The target is a DUF3805 domain-containing protein from Gammaproteobacteria.

Target sequence: MNQFYGKNWKIDLLPDWTGEHEEECSLVFHSEGIGALQISSYSKDGAVTDEDLKGLAQEHLEAGAKLIDVEAGDFKGFTLAFGVKGEFWQLWYVANGPRALFMTYNCDESDRADLPPTF

Starting nanobody (VHH) sequence: DVQLVESGGGLVQAGGSLRLSCAASGFTDSKDRMYWGRQAPGKGREWVSFITARRSTAAYASSVKGRFTISRDNAKNTLYLQMNNLKPEDTALYYCAKPNITKFTPSMSWGQGTQVTVSS

Modelled complex:
């Protein structure tokens, strides 16, 4: 199992999934383009709170999204999912102390069963 | 606001070729990945191809692999799709798309599309 590392995170890659670092984020995707996971990391002075994370997701909460608590290694927070115009999206808002990760996965709705590796 | 405008569609006989372009304008982040998709009449949208911002990786739906080639010119904010050996099944409205993921509430921006019609 191959590992793909960011500055403050790592993720295990399933076969046929590849990682690529871009200027402001990292991208994990399938060789046939089924879906793409984007990983963005942030820091603040002081701990990132649940209210900080929920503030970032406010538009989705106002649209009725249901939050599911999640742990991703040492990061804790929540995930939500939605569909729009034939697309499937899953978002993660997680934090560990002063560090936060915002992750998005998107694919065609017909491909949603092929989720990315977790960390 | 991002605006995506496709061009290069038309009527072509089976076996022919077309090259589509997608010009991005407005407040664009050329460092995002970009997509081509298509939608045939009465059918759902189908993903066609994807290219990363760094152009190091391109991916294709199995139905077009080996026949279509995606490319991009980041300096011109333009995405291309070279379509070879076209088949009647490729008849669809073709549109480009890019995610807007720099915000914490992501969405997709789509163009209005360009029609490709492949006759037998």

All structures and binding outcomes here were computed, not measured.

## Design 1: P99M

P99M — predicted call: worse. P99, in the binder's CDR3, only grazed target W89, yet with methionine there the complex could not be modelled confidently. So small a contact hardly explains the loss. Proline restricts the backbone, so its job may have been to hold the loop in shape.

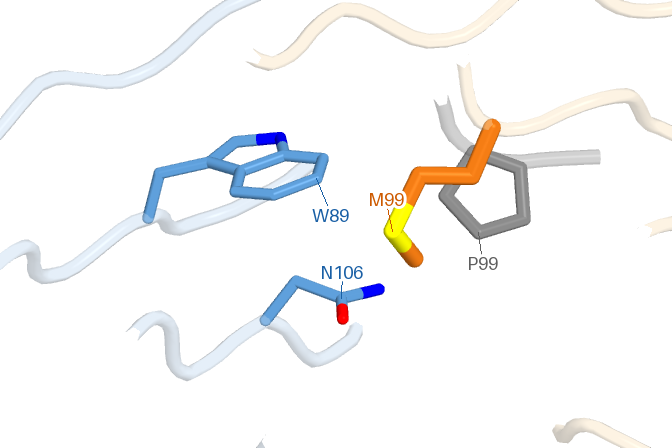
P99M near target W89 and N106, with the old side chain in gray, the new one in orange and target residues in blue. In every panel, a dashed line is a polar contact in that particular model; the text counts only contacts that most of the models share.

## Design 2: P106L

It seemed that P106L left predicted affinity lower than that of the parent, still the starting sequence. The CDR3 proline had nestled against target W89, L91 and F102, whereas the leucine variant had no reliable binding mode. Leucine is hydrophobic enough for that patch, so the trouble probably lay in its bulk or the loss of the rigid ring.

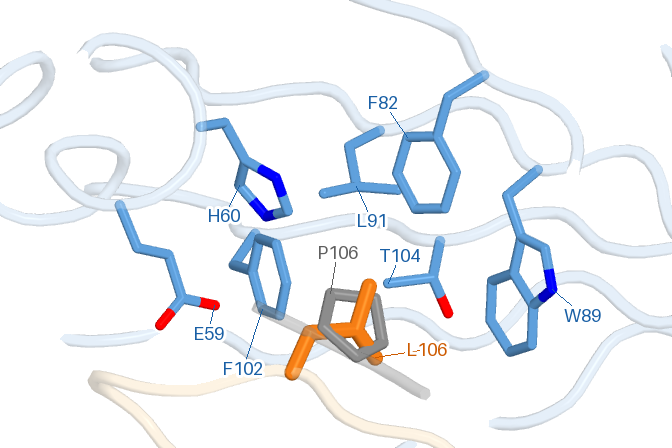
P106L among target residues including F82, W89, L91 and F102.

## Design 3: I101V

The I101V variant — no gain, no loss in predicted binding. In CDR3, isoleucine and valine both rested on target Q38 and W89, and valine added a backbone hydrogen bond to Q38. The smaller branched side chain apparently did much the same job. The parent kept I101.

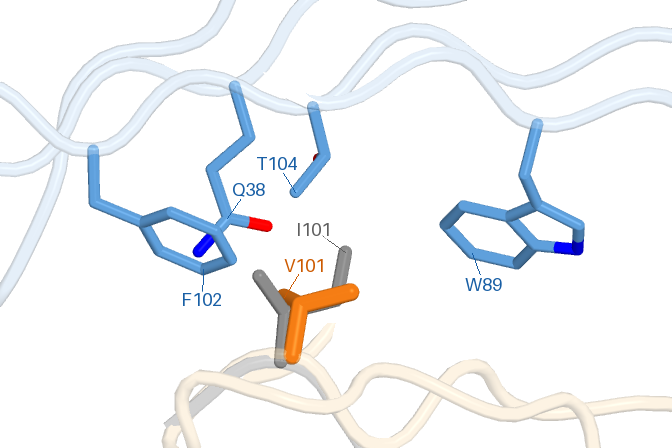
I101V with target Q38, W89, F102 and T104.

## Design 4: P106I

P106I — computed call: worse. Proline's fit against target W89, L91 and F102 again gave way to an uncertain placement of the binder. With two larger aliphatic residues faring poorly, this site seemed to need proline's compact shape more than extra hydrophobic surface.

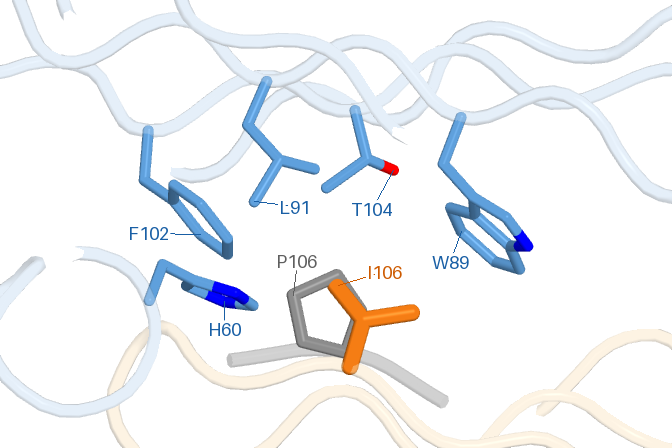
P106I with target H60, W89, L91, F102 and T104.

## Design 5: M108I

M108I appeared to lower the modelled affinity. M108 in CDR3 had lain against target E87 and W89, and no dependable complex emerged with isoleucine. Methionine is long and flexible, while isoleucine branches next to the backbone and may have been unable to reach the same surface.

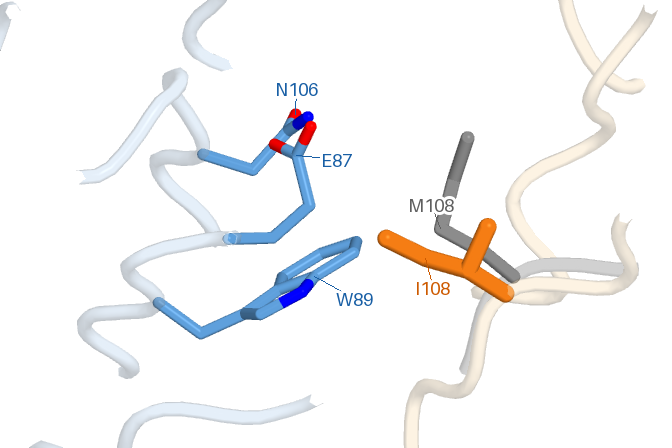
M108I with target E87, W89 and N106.

## Design 6: K31E+K103N

The K31E+K103N variant — a keeper, predicted to bind better. In CDR1, K31 had packed against target E23 and formed a salt bridge with it, whereas E31 put two negative charges close together. In CDR3, K103 had just brushed target F102, and N103 made no lasting contact. Binder R55 gained packing against target E20.

These contacts do not readily explain the gain, since trading a salt bridge for like charges would normally cost something. Neither mutation was tested alone, and both went into the new parent.

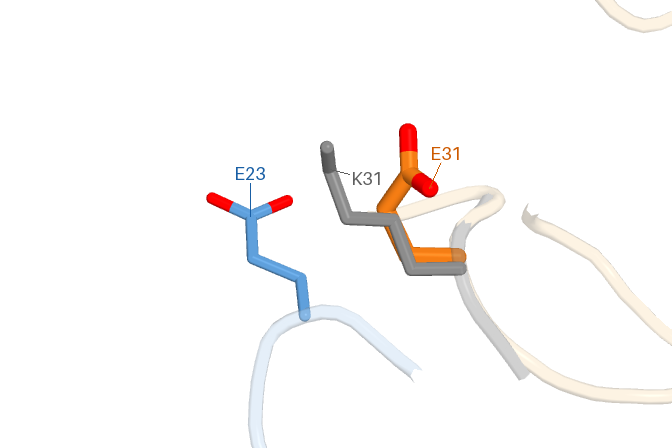
K31E beside target E23.

## Design 7: Y35V

Y35V — predicted call: worse than the new parent. The CDR1 tyrosine had made glancing contact with target A36 and N106, and valine had no steady partner. Binder R55 lost its packing on target E20, while binder S56 gained a hydrogen bond to it. The large ring may have filled space or braced the neighbouring loops in a way valine could not.

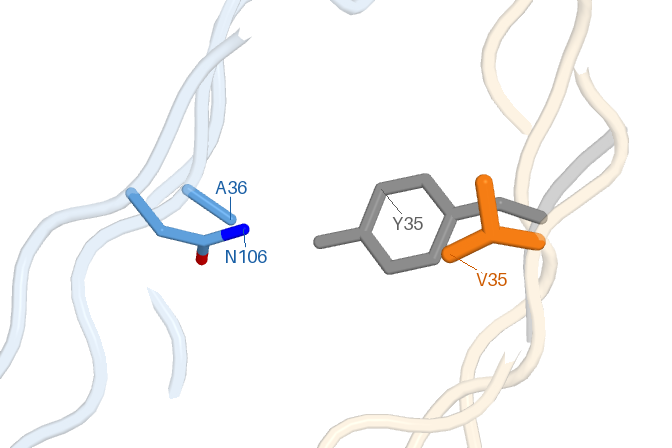
Y35V with target A36 and N106.

## Design 8: F50Y+M108L

It seemed that F50Y+M108L left predicted affinity far lower. F50 in CDR2 had sat against target F29, and binder M108 against target E87 and W89, but the double mutant could not be placed with confidence. Tyrosine adds a hydroxyl to a nonpolar contact, and leucine puts a branch where there was a straight chain. Either or both could have been responsible.

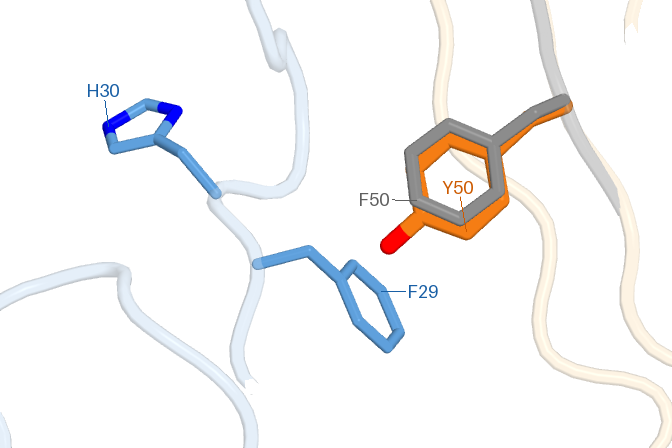
F50Y near target F29 and H30, with the variant laid onto the parent's pose.

## Design 9: R55F+P106L

The R55F+P106L variant — dropped, with far worse predicted binding. R55 in CDR2 had met target E20 through packing and a backbone hydrogen bond, and binder P106 had contacted target W89 and L91. Afterwards there was no trustworthy binding mode. P106L was a likely contributor, having hurt on its own earlier. Phenylalanine is also a less natural neighbour for glutamate than arginine is, but its share was not isolated.

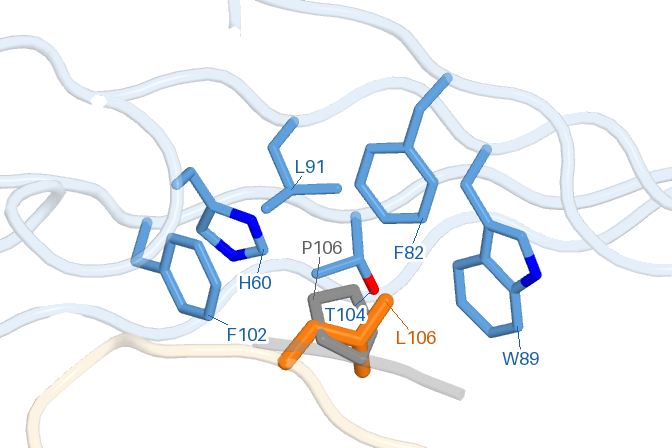
P106L with target H60, F82, W89, L91, F102 and T104.

## Design 10: T57V

T57V — computed call: worse. T57 in CDR2 had hydrogen-bonded to target E20 while touching target F29. Valine, nearly the same shape but without the hydroxyl, kept only the F29 contact. That pointed to the hydrogen bond as the valuable part, and a new one from binder R54 to the backbone of target H21 apparently did not compensate.

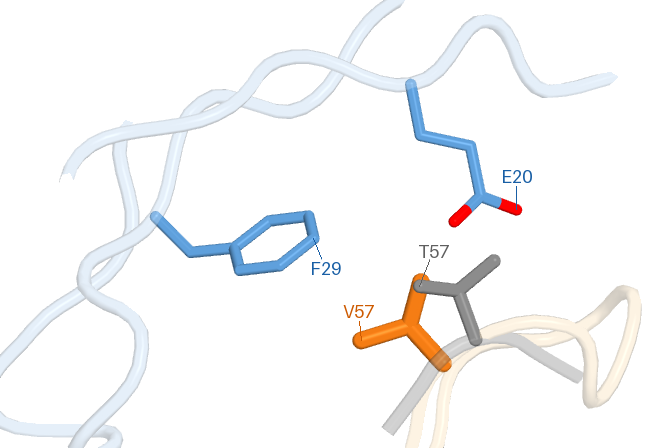
T57V with target E20 and F29.

## Design 11: S107K+M108T

S107K+M108T appeared to leave the modelled affinity far lower. In CDR3, S107 had only skimmed target W89, while M108 had packed against target E87 and W89. The variant yielded no convincing complex. Short, polar threonine probably could not cover the tryptophan as methionine had, in line with the other losses involving position 108, though the lysine may have contributed too.

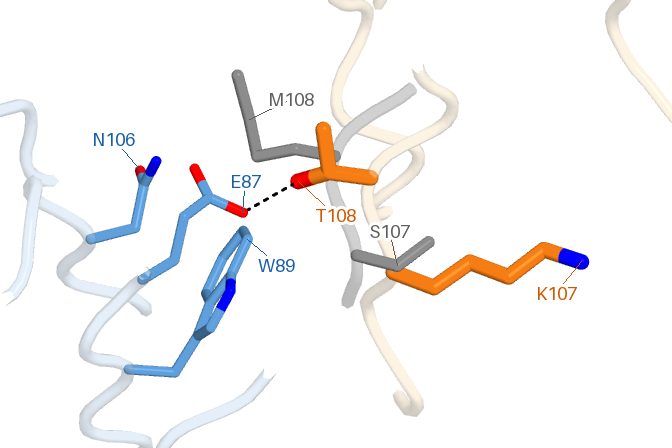
S107K+M108T with target E87, W89 and N106.

## Design 12: F104Y

The F104Y variant — dropped, as it was predicted to bind worse. Tyrosine preserved this CDR3 residue's packing against target Y42, L56 and F102 and its backbone hydrogen bond to target Y93. Elsewhere, binder M108 came off target W89, and binder R55 came off target E20, which gained a hydrogen bond from binder S56. The local contacts do not explain the result, but fitting a hydroxyl into a largely hydrophobic site may have shifted the binder.

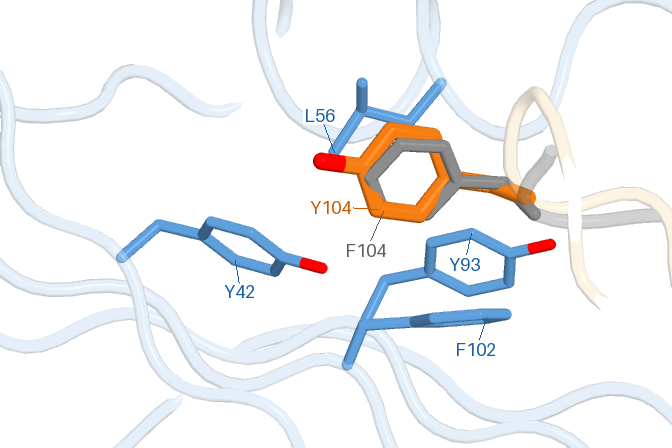
F104Y with target Y42, L56, Y93 and F102.

## Design 13: E31V+R33K

E31V+R33K — predicted call: far worse. In CDR1, E31 had sat near the like charge of target E23, while R33 had packed against target L27 and A36 and hydrogen-bonded to Q38 and N106. With both changed, the binder's position became uncertain. Lysine cannot reproduce arginine's flat array of hydrogen bond donors, which made R33K the likelier culprit, although the two mutations were not separated.

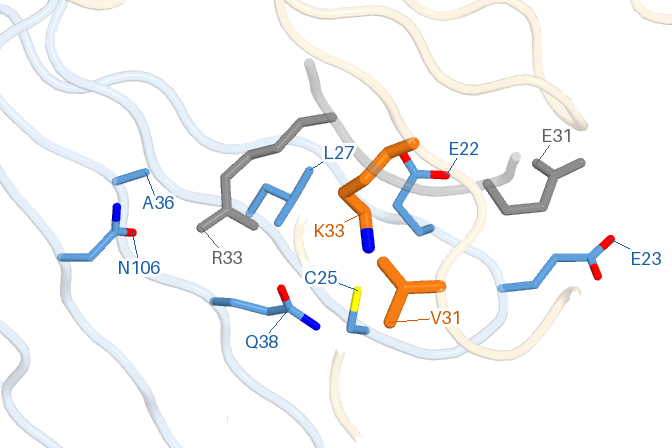
E31V+R33K with target residues including E23, L27, A36, Q38 and N106.

## Design 14: T105K

It seemed that T105K left predicted affinity lower. T105 in CDR3 had hydrogen-bonded to target E59 and packed against both E59 and H60. Lysine stayed on E59 and made a salt bridge with it but lost H60, and binder K65 gained a salt bridge with target E32. Exposed charge pairs often earn little because water competes for them, so threonine's close fit may have been worth more.

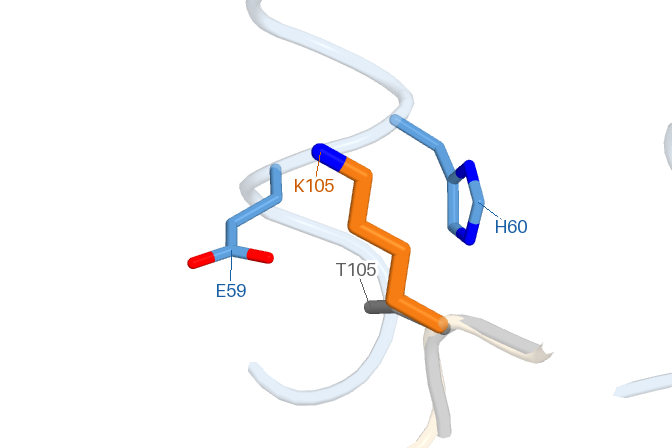
T105K with target E59 and H60.

## Design 15: F50M+S107Y

The F50M+S107Y variant — a keeper, with better predicted binding. M50 in CDR2 leaned on target F29 as phenylalanine had, and Y107 in CDR3 touched target W89 as lightly as serine had.

The contact changes came elsewhere in CDR3. Binder I101 swapped target Q38 for F102, binder N103 gained a hydrogen bond to target E59, and binder T105 gained one to target H60 while losing its packing on E59. Binder M108 lost contact with target E87. The loop may have settled more favorably, but neither mutation could be credited alone. Both joined the parent.

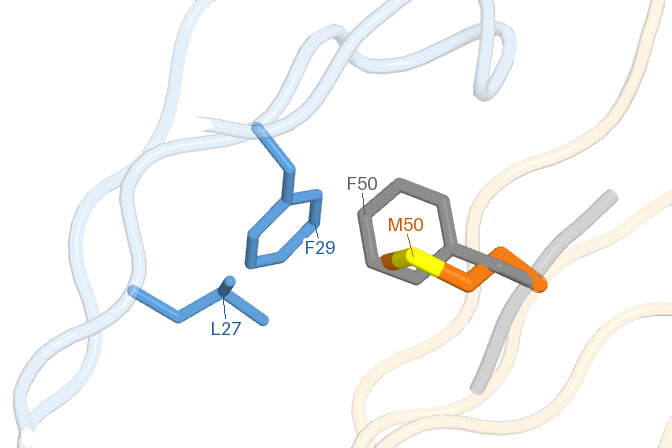
F50M with target L27 and F29.

## Design 16: T102E

T102E — computed call: better. Neither threonine nor glutamate at this CDR3 position made a persistent contact with the target, and the one addition was binder framework W47 packing against target E87. An indirect effect on loop shape or charge was possible, but the contacts left the reason open. E102 was carried forward.

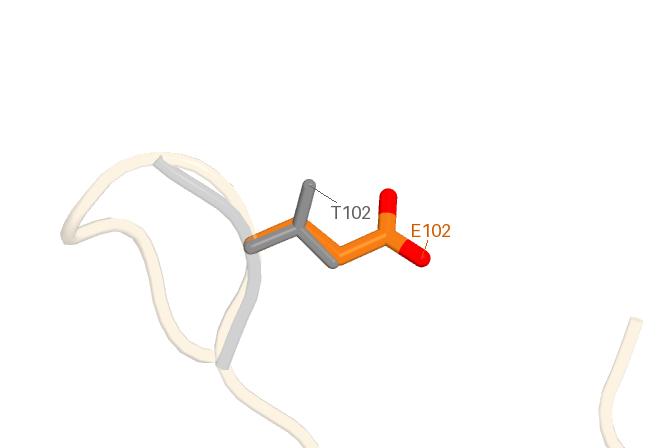
T102E, with no target residue close enough to be drawn.

## Design 17: S56G

S56G appeared to leave predicted affinity higher, and it was kept. This CDR2 position had no steady target contact in either the parent or the variant. Binder T57 gained packing against target E20 as binder T52 lost it, and binder W110 stopped packing against target E87. Glycine allows backbone angles that serine disfavors, which may have eased the turn beside T57.

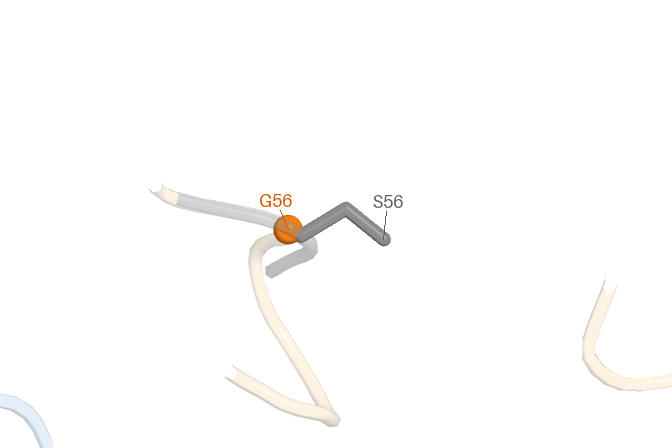
S56G, with no target residue near enough to be shown.

## The best design and what the target wants

The best design overall carried K31E+F50M+S56G+T102E+K103N+S107Y. It was predicted to bind far better than the start, and its interface was modelled with confidence.

Final sequence: DVQLVESGGGLVQAGGSLRLSCAASGFTDSEDRMYWGRQAPGKGREWVSMITARRGTAAYASSVKGRFTISRDNAKNTLYLQMNNLKPEDTALYYCAKPNIENFTPYMSWGQGTQVTVSS

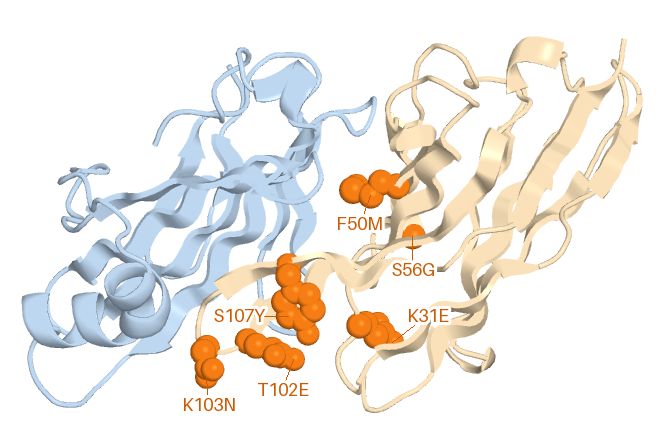
The whole final complex, with the target in pale blue, the binder in pale orange and side chains that differ from the start as orange spheres.

The predictions favor a closely fitted, largely hydrophobic CDR3. That means binder F104 against target Y42, L56 and F102, a compact P106 against target F82, W89, L91 and T104, and a flexible, unbranched M108 on target W89. They also favor proline at binder position 99 and a small polar T105 beside target H60, while binder position 101 accepted isoleucine or valine.

In CDR1 they favor keeping Y35, along with R33 for its hydrogen bonds to target Q38 and N106. In CDR2, the modelled interface uses T52 and T57 as hydrogen bond partners for target E20, with a nonpolar residue at binder position 50 against target F29. Binder framework R45, W47 and Y60 add hydrogen bonds to target K85, E87 and S31 respectively, though none was mutated.

On the binder, the predictions argue against enlarging P106, putting a branched residue at 108, adding a hydroxyl to F104, removing one from T57, or trading T105 for a salt bridge. They favor preserving those residues and varying positions with little direct contact, as with E102 and G56.